# Reading a nanobody's interface with a MerR family regulator

The starting design is a nanobody (VHH) modelled against a MerR family transcriptional regulator from a Gammaproteobacteria bacterium.

Target sequence, possibly a single domain: MASTPKQTLTGLILDDNCLFTLDEMSKACAVRIEFIIELVDEGIVEPMQRQRKQSQWSFTGRSMLRVRKARRLQQDLGINLAGIALVLDMLEENERLRERLSRLL

Starting nanobody: QVKLQESGGGLVQPGGSLRLSCASSVPISRFSRSGWYRQAPGKQRELVAGIRDDGDTQYADSVKGRFTISRDDAKNTVFLQMNSLTTEDTAVYYCNAIVISPGDVDQYWGQGTQVTVSS

Residues are numbered sequentially along each chain, not by an antibody scheme. Every structure and binding outcome here comes from computation rather than experiment.

The binder's CDR3 lies along a target helix. Its I100 rests against target F20, E24, K27 and A28, with binder I98 against target C18, P102 against K27, and V105 against A28 and M64. The backbones of binder I100 and G103 hydrogen-bond to target K27, and that of D104 to A28. Binder R33 in CDR1 and R52 in CDR2 form salt bridges with target E24, and R33 also bonds to the target's L19 backbone.

Each step makes substitutions in the parent, the best design so far.

## Step 1

Q: What is the expected effect of I to L at position 100 and G to K at position 103?

A: Binding is likely much impaired, and the parent stays. The model cannot place this variant reliably. Both CDR3 positions previously bonded to target K27. Leucine's different branching may fit poorly, or lysine may be repelled by nearby target R68.

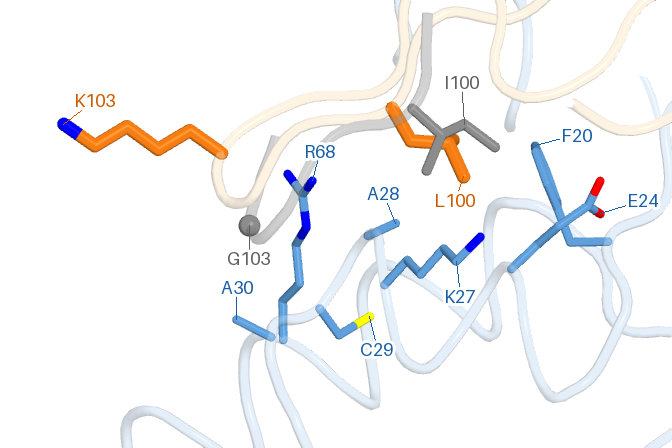
I to L at position 100 and G to K at position 103 near target F20, E24, K27 and R68, with old side chains gray, new ones orange and target residues blue. The close-ups each come from a single predicted structure, whose polar contacts are dashed; the text counts only contacts that most of the models share.

## Step 2

Q: Would R to T at position 52, with I to Y at position 100, help or hinder?

A: A large predicted hindrance, so neither is kept. No dependable pose emerges. Threonine cannot reproduce CDR2's salt bridge to target E24, and tyrosine may be too bulky for the space beside target F20 and A28.

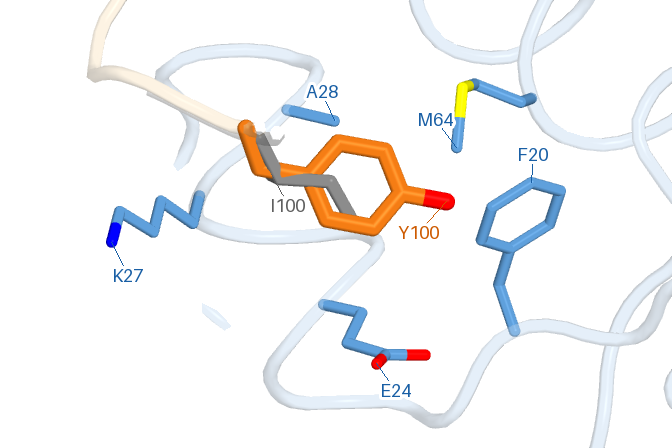
I to Y at position 100, laid onto the parent's pose, near target F20, E24, K27 and A28.

## Step 3

Q: Do R to D at position 33 and N to V at position 96 improve binding?

A: No, predicted binding is far worse, and the parent stands. The pose becomes uncertain. Aspartate would face target E24 with a like charge where arginine formed a salt bridge, a plausible cause. Binder N96 had no lasting target contact, but its replacement could also matter.

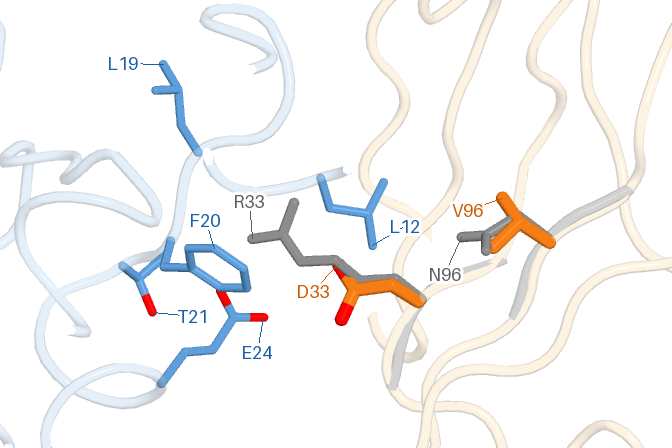
R to D at position 33 and N to V at position 96, laid onto the parent's pose, near target L12, L19 and E24.

## Step 4

Q: What outcome is expected from I to P at position 98 and G to R at position 103?

A: Binding is likely much impaired, and both are dropped. No convincing complex forms in the model. Proline replaces the side chain resting on target C18 and may distort CDR3, while arginine puts positive charge beside target K27.

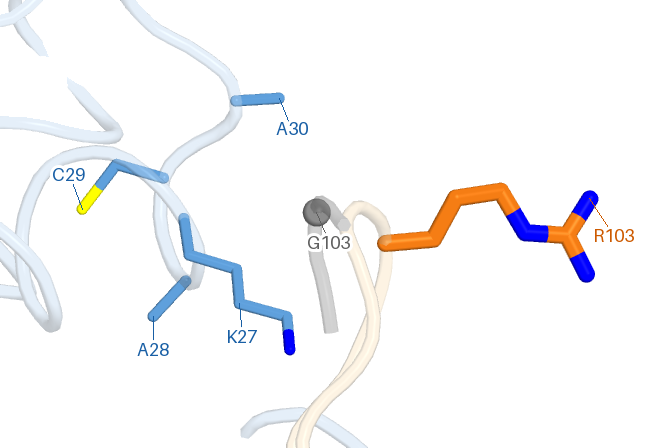
G to R at position 103, laid onto the parent's pose, near target K27, A28 and A30.

## Step 5

Q: What is the verdict on R to Y at position 33 and D to H at position 106?

A: Neither help nor hindrance is predicted, so the parent stays. Tyrosine trades arginine's bonds to target L19 and E24 for contact with C18, while histidine only grazes target T10. The pose shifts and binder R52 picks up the L19 backbone bond, perhaps compensating.

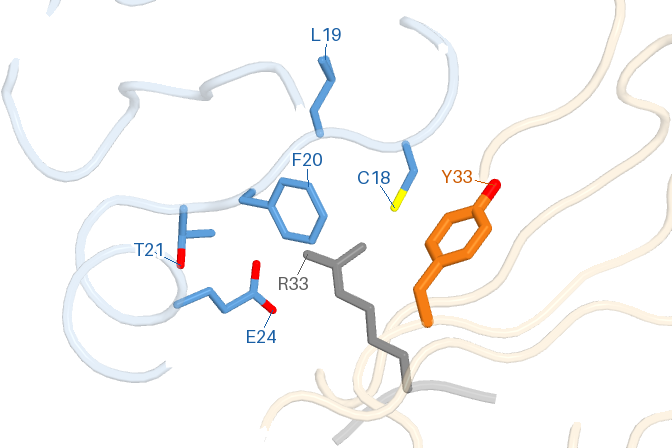
R to Y at position 33, near target C18, L19 and E24.

## Step 6

Q: Do P to E at position 102 and Y to H at position 108 strengthen binding?

A: No, predicted binding is about the same, and the parent is unchanged. Proline leaned on target K27, whereas glutamate merely brushes K27 and A30, forming no salt bridge. Binder position 108 has no persistent contact either way.

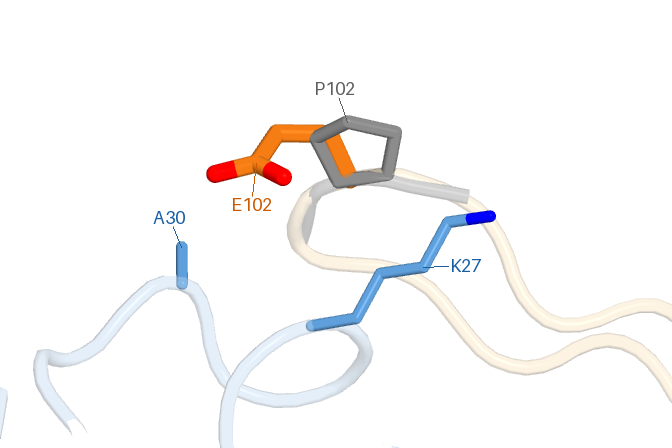
P to E at position 102, near target K27 and A30.

## Step 7

Q: How should D to E at position 106 and Y to K at position 108 compare with the parent?

A: They are likely comparable and are not retained. The pose moves, but glutamate only skims target T10, and lysine finds no regular partner. Neither original residue held the target steadily, which may explain the indifference.

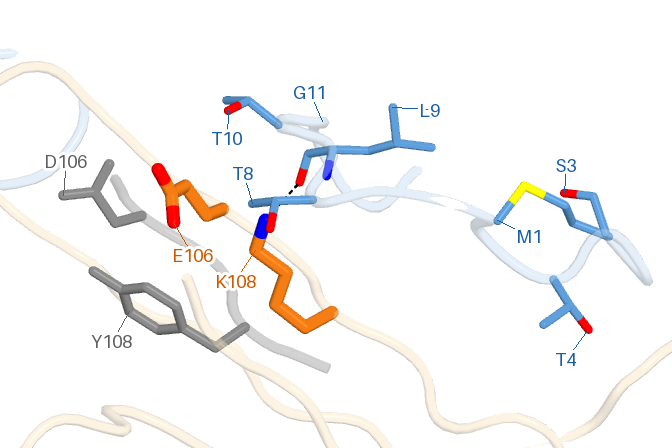
D to E at position 106 and Y to K at position 108, near target T8, L9 and T10.

## Step 8

Q: Are R to Q at position 33 and Q to E at position 107 a help, a hindrance or neither?

A: A predicted help, and this becomes the parent. Glutamine keeps the bond to the target's L19 backbone and replaces the E24 salt bridge with a hydrogen bond. Binder position 107 goes from grazing target T8 and L9 to resting on L12. In the shifted pose, binder R52 also bonds to L19, and binder D106 meets target K6. Either substitution could be responsible.

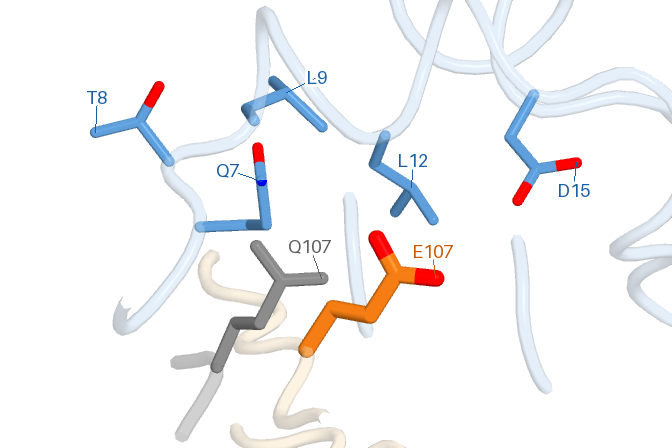
Q to E at position 107, near target T8, L9, L12 and D15.

## Step 9

Q: Does binding improve with S to L at position 101 and P to Y at position 102?

A: No, it is predicted to be far worse, and both are discarded. The model finds no trustworthy placement. Serine lightly touched target K27 and A28, and proline rested on K27. Two larger side chains together may crowd the helix or reshape the CDR3 tip.

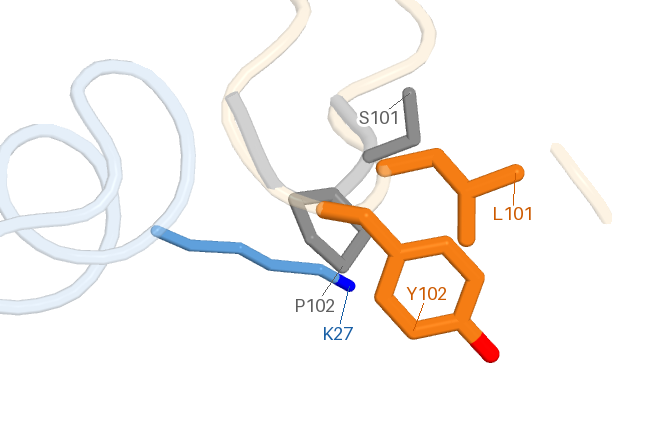
S to L at position 101 and P to Y at position 102, laid onto the parent's pose, near target K27.

## Step 10

Q: What is expected of Q to W at position 33 and E to R at position 107?

A: Binding is likely impaired, so the parent stays. Arginine keeps contact with target L12 and adds a backbone bond to Q7 and a salt bridge to D15, which binder Y37 also hydrogen-bonds. Tryptophan lies against target C18 but gives up glutamine's bonds to L19 and E24, a loss that may outweigh the gains.

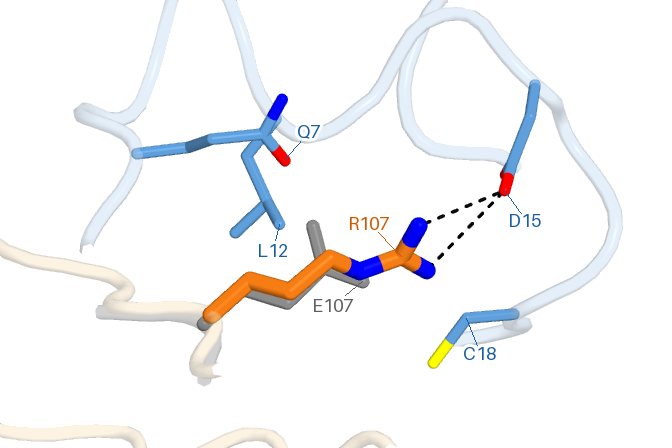
E to R at position 107, near target Q7, L12 and D15.

## Step 11

Q: Would Q to N at position 33 and E to N at position 107 help or hinder?

A: A predicted hindrance, and neither carries forward. Binder N107 still meets target L12, but N33 hardly reaches target L19 and loses glutamine's hydrogen bonds, probably because it is shorter. Binder I100 also loses its backbone bond to target K27.

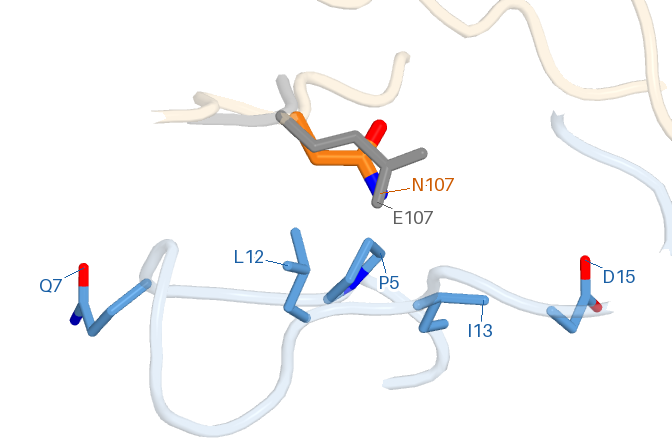
E to N at position 107, near target L12, I13 and D15.

## Step 12

Q: Do I to V at position 100 and G to D at position 103 improve binding?

A: Yes, predicted binding goes up, making this the parent. Valine keeps isoleucine's packing partners, though not its backbone bond to target K27. Aspartate preserves glycine's backbone bond, touches target A30 and forms salt bridges with R68 and R71. That charge pairing is a plausible source of the gain, although the two substitutions are not separated.

Elsewhere, binder V105 gains target I13 and F20, binder E107 bonds to the target's L12 backbone, and binder Q33 loses its bond to target E24.

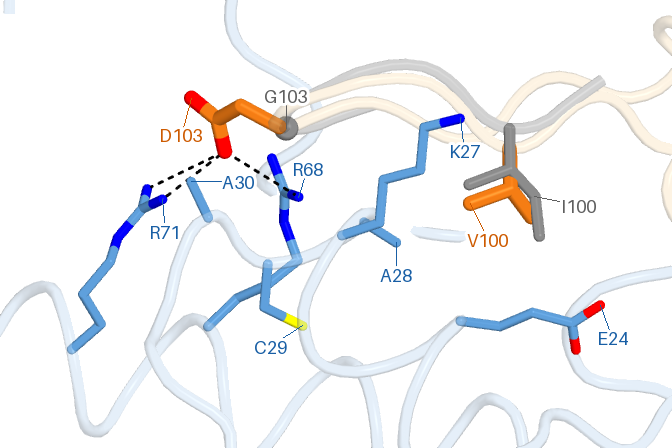
I to V at position 100 and G to D at position 103, near target K27, A30, R68 and R71.

## Step 13

Q: What is the expected result of D to E at both positions 103 and 106?

A: Binding is likely impaired, and both aspartates stay. Binder E103 keeps the salt bridge to target R71 but loses R68. Binder E106 touches target K6 without the salt bridge that D106 makes in the parent. The charges are unchanged, so side-chain length seems to matter.

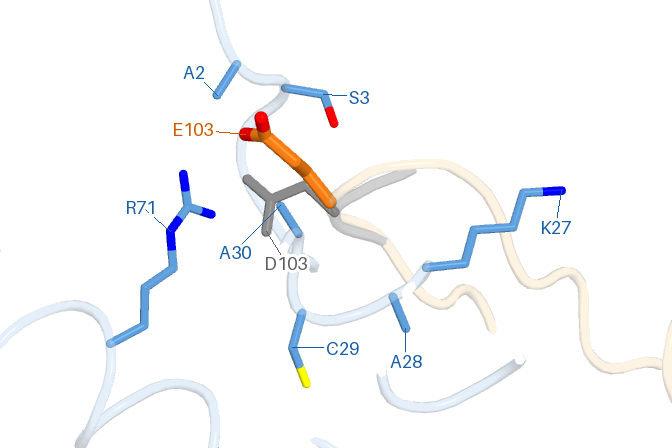
D to E at position 103, near target K27, A30 and R71.

## Step 14

Q: What is the verdict on S to V at position 101 and D to N at position 104?

A: A predicted help, and both enter the parent. Valine, like serine, only brushes target K27 and A28. Asparagine keeps the backbone bond to target A28 but loses contact with K6, and binder E107 loses bonds to the target's L12 and I13 backbones. These contacts do not explain the improvement.

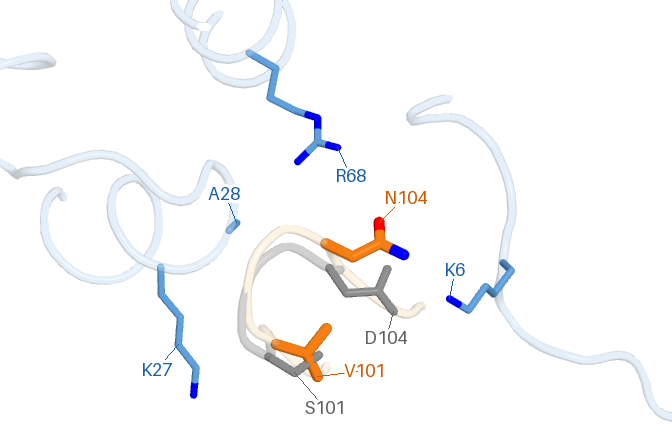
S to V at position 101 and D to N at position 104, near target K6, K27 and A28.

## Step 15

Q: Does binding benefit from S to R at position 32 and E to L at position 107?

A: No, it is predicted to be far worse, and the parent stands. In CDR1, serine just grazed target E24, while arginine forms a salt bridge there and bonds to the L19 backbone. However, binder Q33 loses its own L19 bond, V100 loses target E24, and V105 loses target I13. Leucine keeps target I13 but not L12. The new bonds may come at the expense of established contacts.

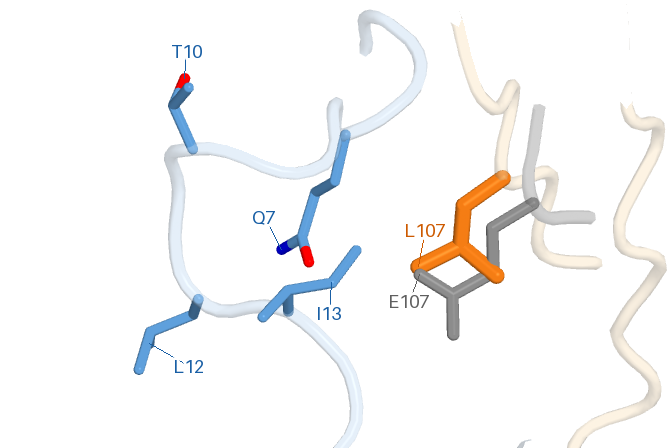
E to L at position 107, near target L12 and I13.

## Step 16

Q: How are I to V at position 98 and D to T at position 103 expected to fare?

A: Binding is likely impaired, so both are dropped. Valine still meets target C18, now joined by binder Q33. Threonine keeps the backbone bonds to target K27 and R68 but loses A30 and the arginine salt bridges, a likely cost. Binder E107 also leaves target L12.

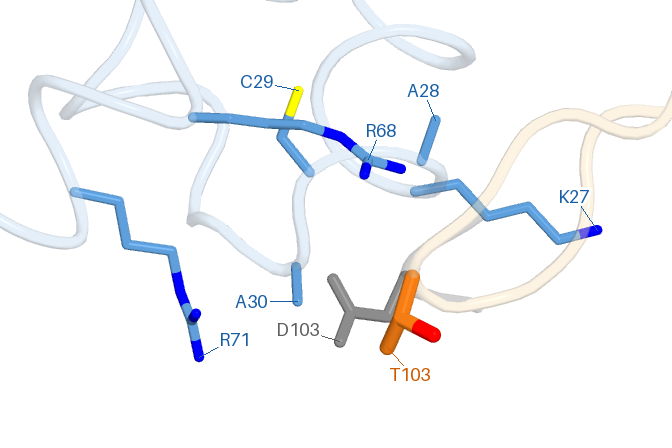
D to T at position 103, near target K27, A30, R68 and R71.

## Step 17

Q: Are V to W at position 101 and Y to W at position 108 a help, a hindrance or neither?

A: A predicted hindrance, leaving the parent in place. Binder W101 still only skims target K27 and A28, and position 108 remains without a steady partner. The pose shifts, parting binder Y37, Q58 and V105 from target L12, N17 and I13, respectively. The added bulk may act indirectly.

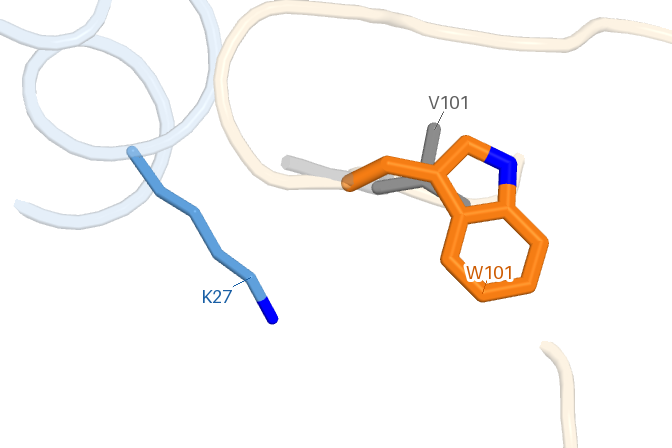
V to W at position 101, near target K27.

## Step 18

Q: Do S to T at position 32 and N to G at position 104 strengthen binding?

A: No, predicted binding stays about the same, and the parent is kept. Threonine sits more fully against target E24 than serine did. Glycine retains the bond to target A28, which runs through the backbone and needs no side chain.

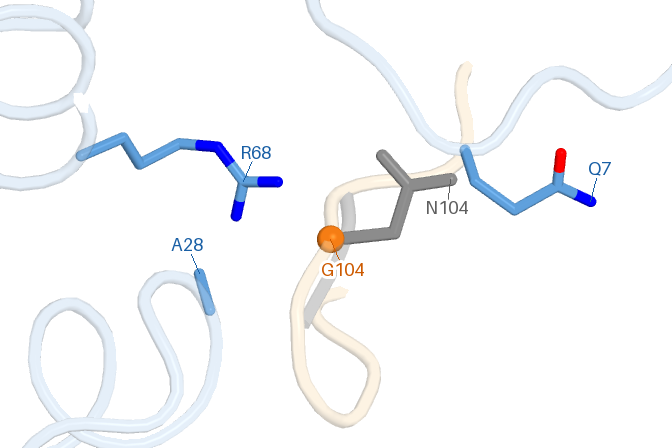
N to G at position 104, near target Q7, A28 and R68.

## Step 19

Q: What is the expected effect of V to S at position 101 and D to G at position 103?

A: Binding is likely impaired, and neither is adopted. The pose shifts, with serine brushing target K27 and A28 as valine did. Glycine keeps the backbone bonds but loses target A30 and the salt bridges to R68 and R71, again suggesting that aspartate's side chain matters.

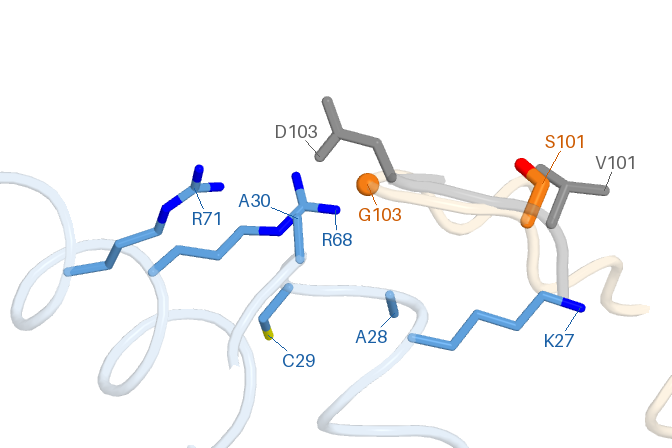
V to S at position 101 and D to G at position 103, near target K27, A30, R68 and R71.

## The resulting design

The best design comes from step 14 and carries Q33, V100, V101, D103, N104 and E107 as its substitutions. It is predicted to bind far better than the start, with moderate confidence in the modelled interface.

Final nanobody: QVKLQESGGGLVQPGGSLRLSCASSVPISRFSQSGWYRQAPGKQRELVAGIRDDGDTQYADSVKGRFTISRDDAKNTVFLQMNSLTTEDTAVYYCNAIVVVPDNVDEYWGQGTQVTVSS

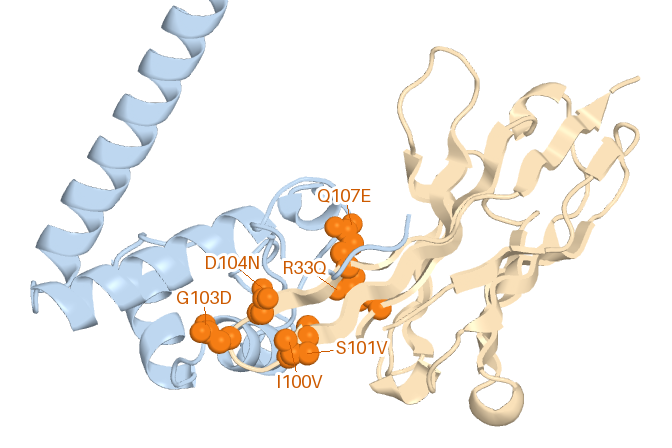
The whole final complex, with the target pale blue, the binder pale orange and side chains that differ from the start as orange spheres.

## What the target wants

Substitutions came in pairs, so individual preferences are inferences. The predictions favor a CDR3 whose backbone bonds to target K27 and A28, with aspartate at binder position 103 facing target R68 and R71. Variants with a longer acid or a neutral residue there fall short of aspartate, and those with a positive charge fare very poorly.

Compact nonpolar side chains supply much of the modelled packing: binder I98 against target C18, V100 against F20, E24, K27 and A28, and V105 against I13, F20 and M64. Binder E107 and framework Y37 and W109 cover target L12, while binder L47 and Q58 meet target N17.

The predictions also favor glutamine at binder position 33 to reach the target's L19 backbone, and arginine at 52 to pair with target E24. They argue against an acid at 33, proline at 98, leucine at 100, bulky aromatics at 100 to 102, and new salt bridges that displace established packing.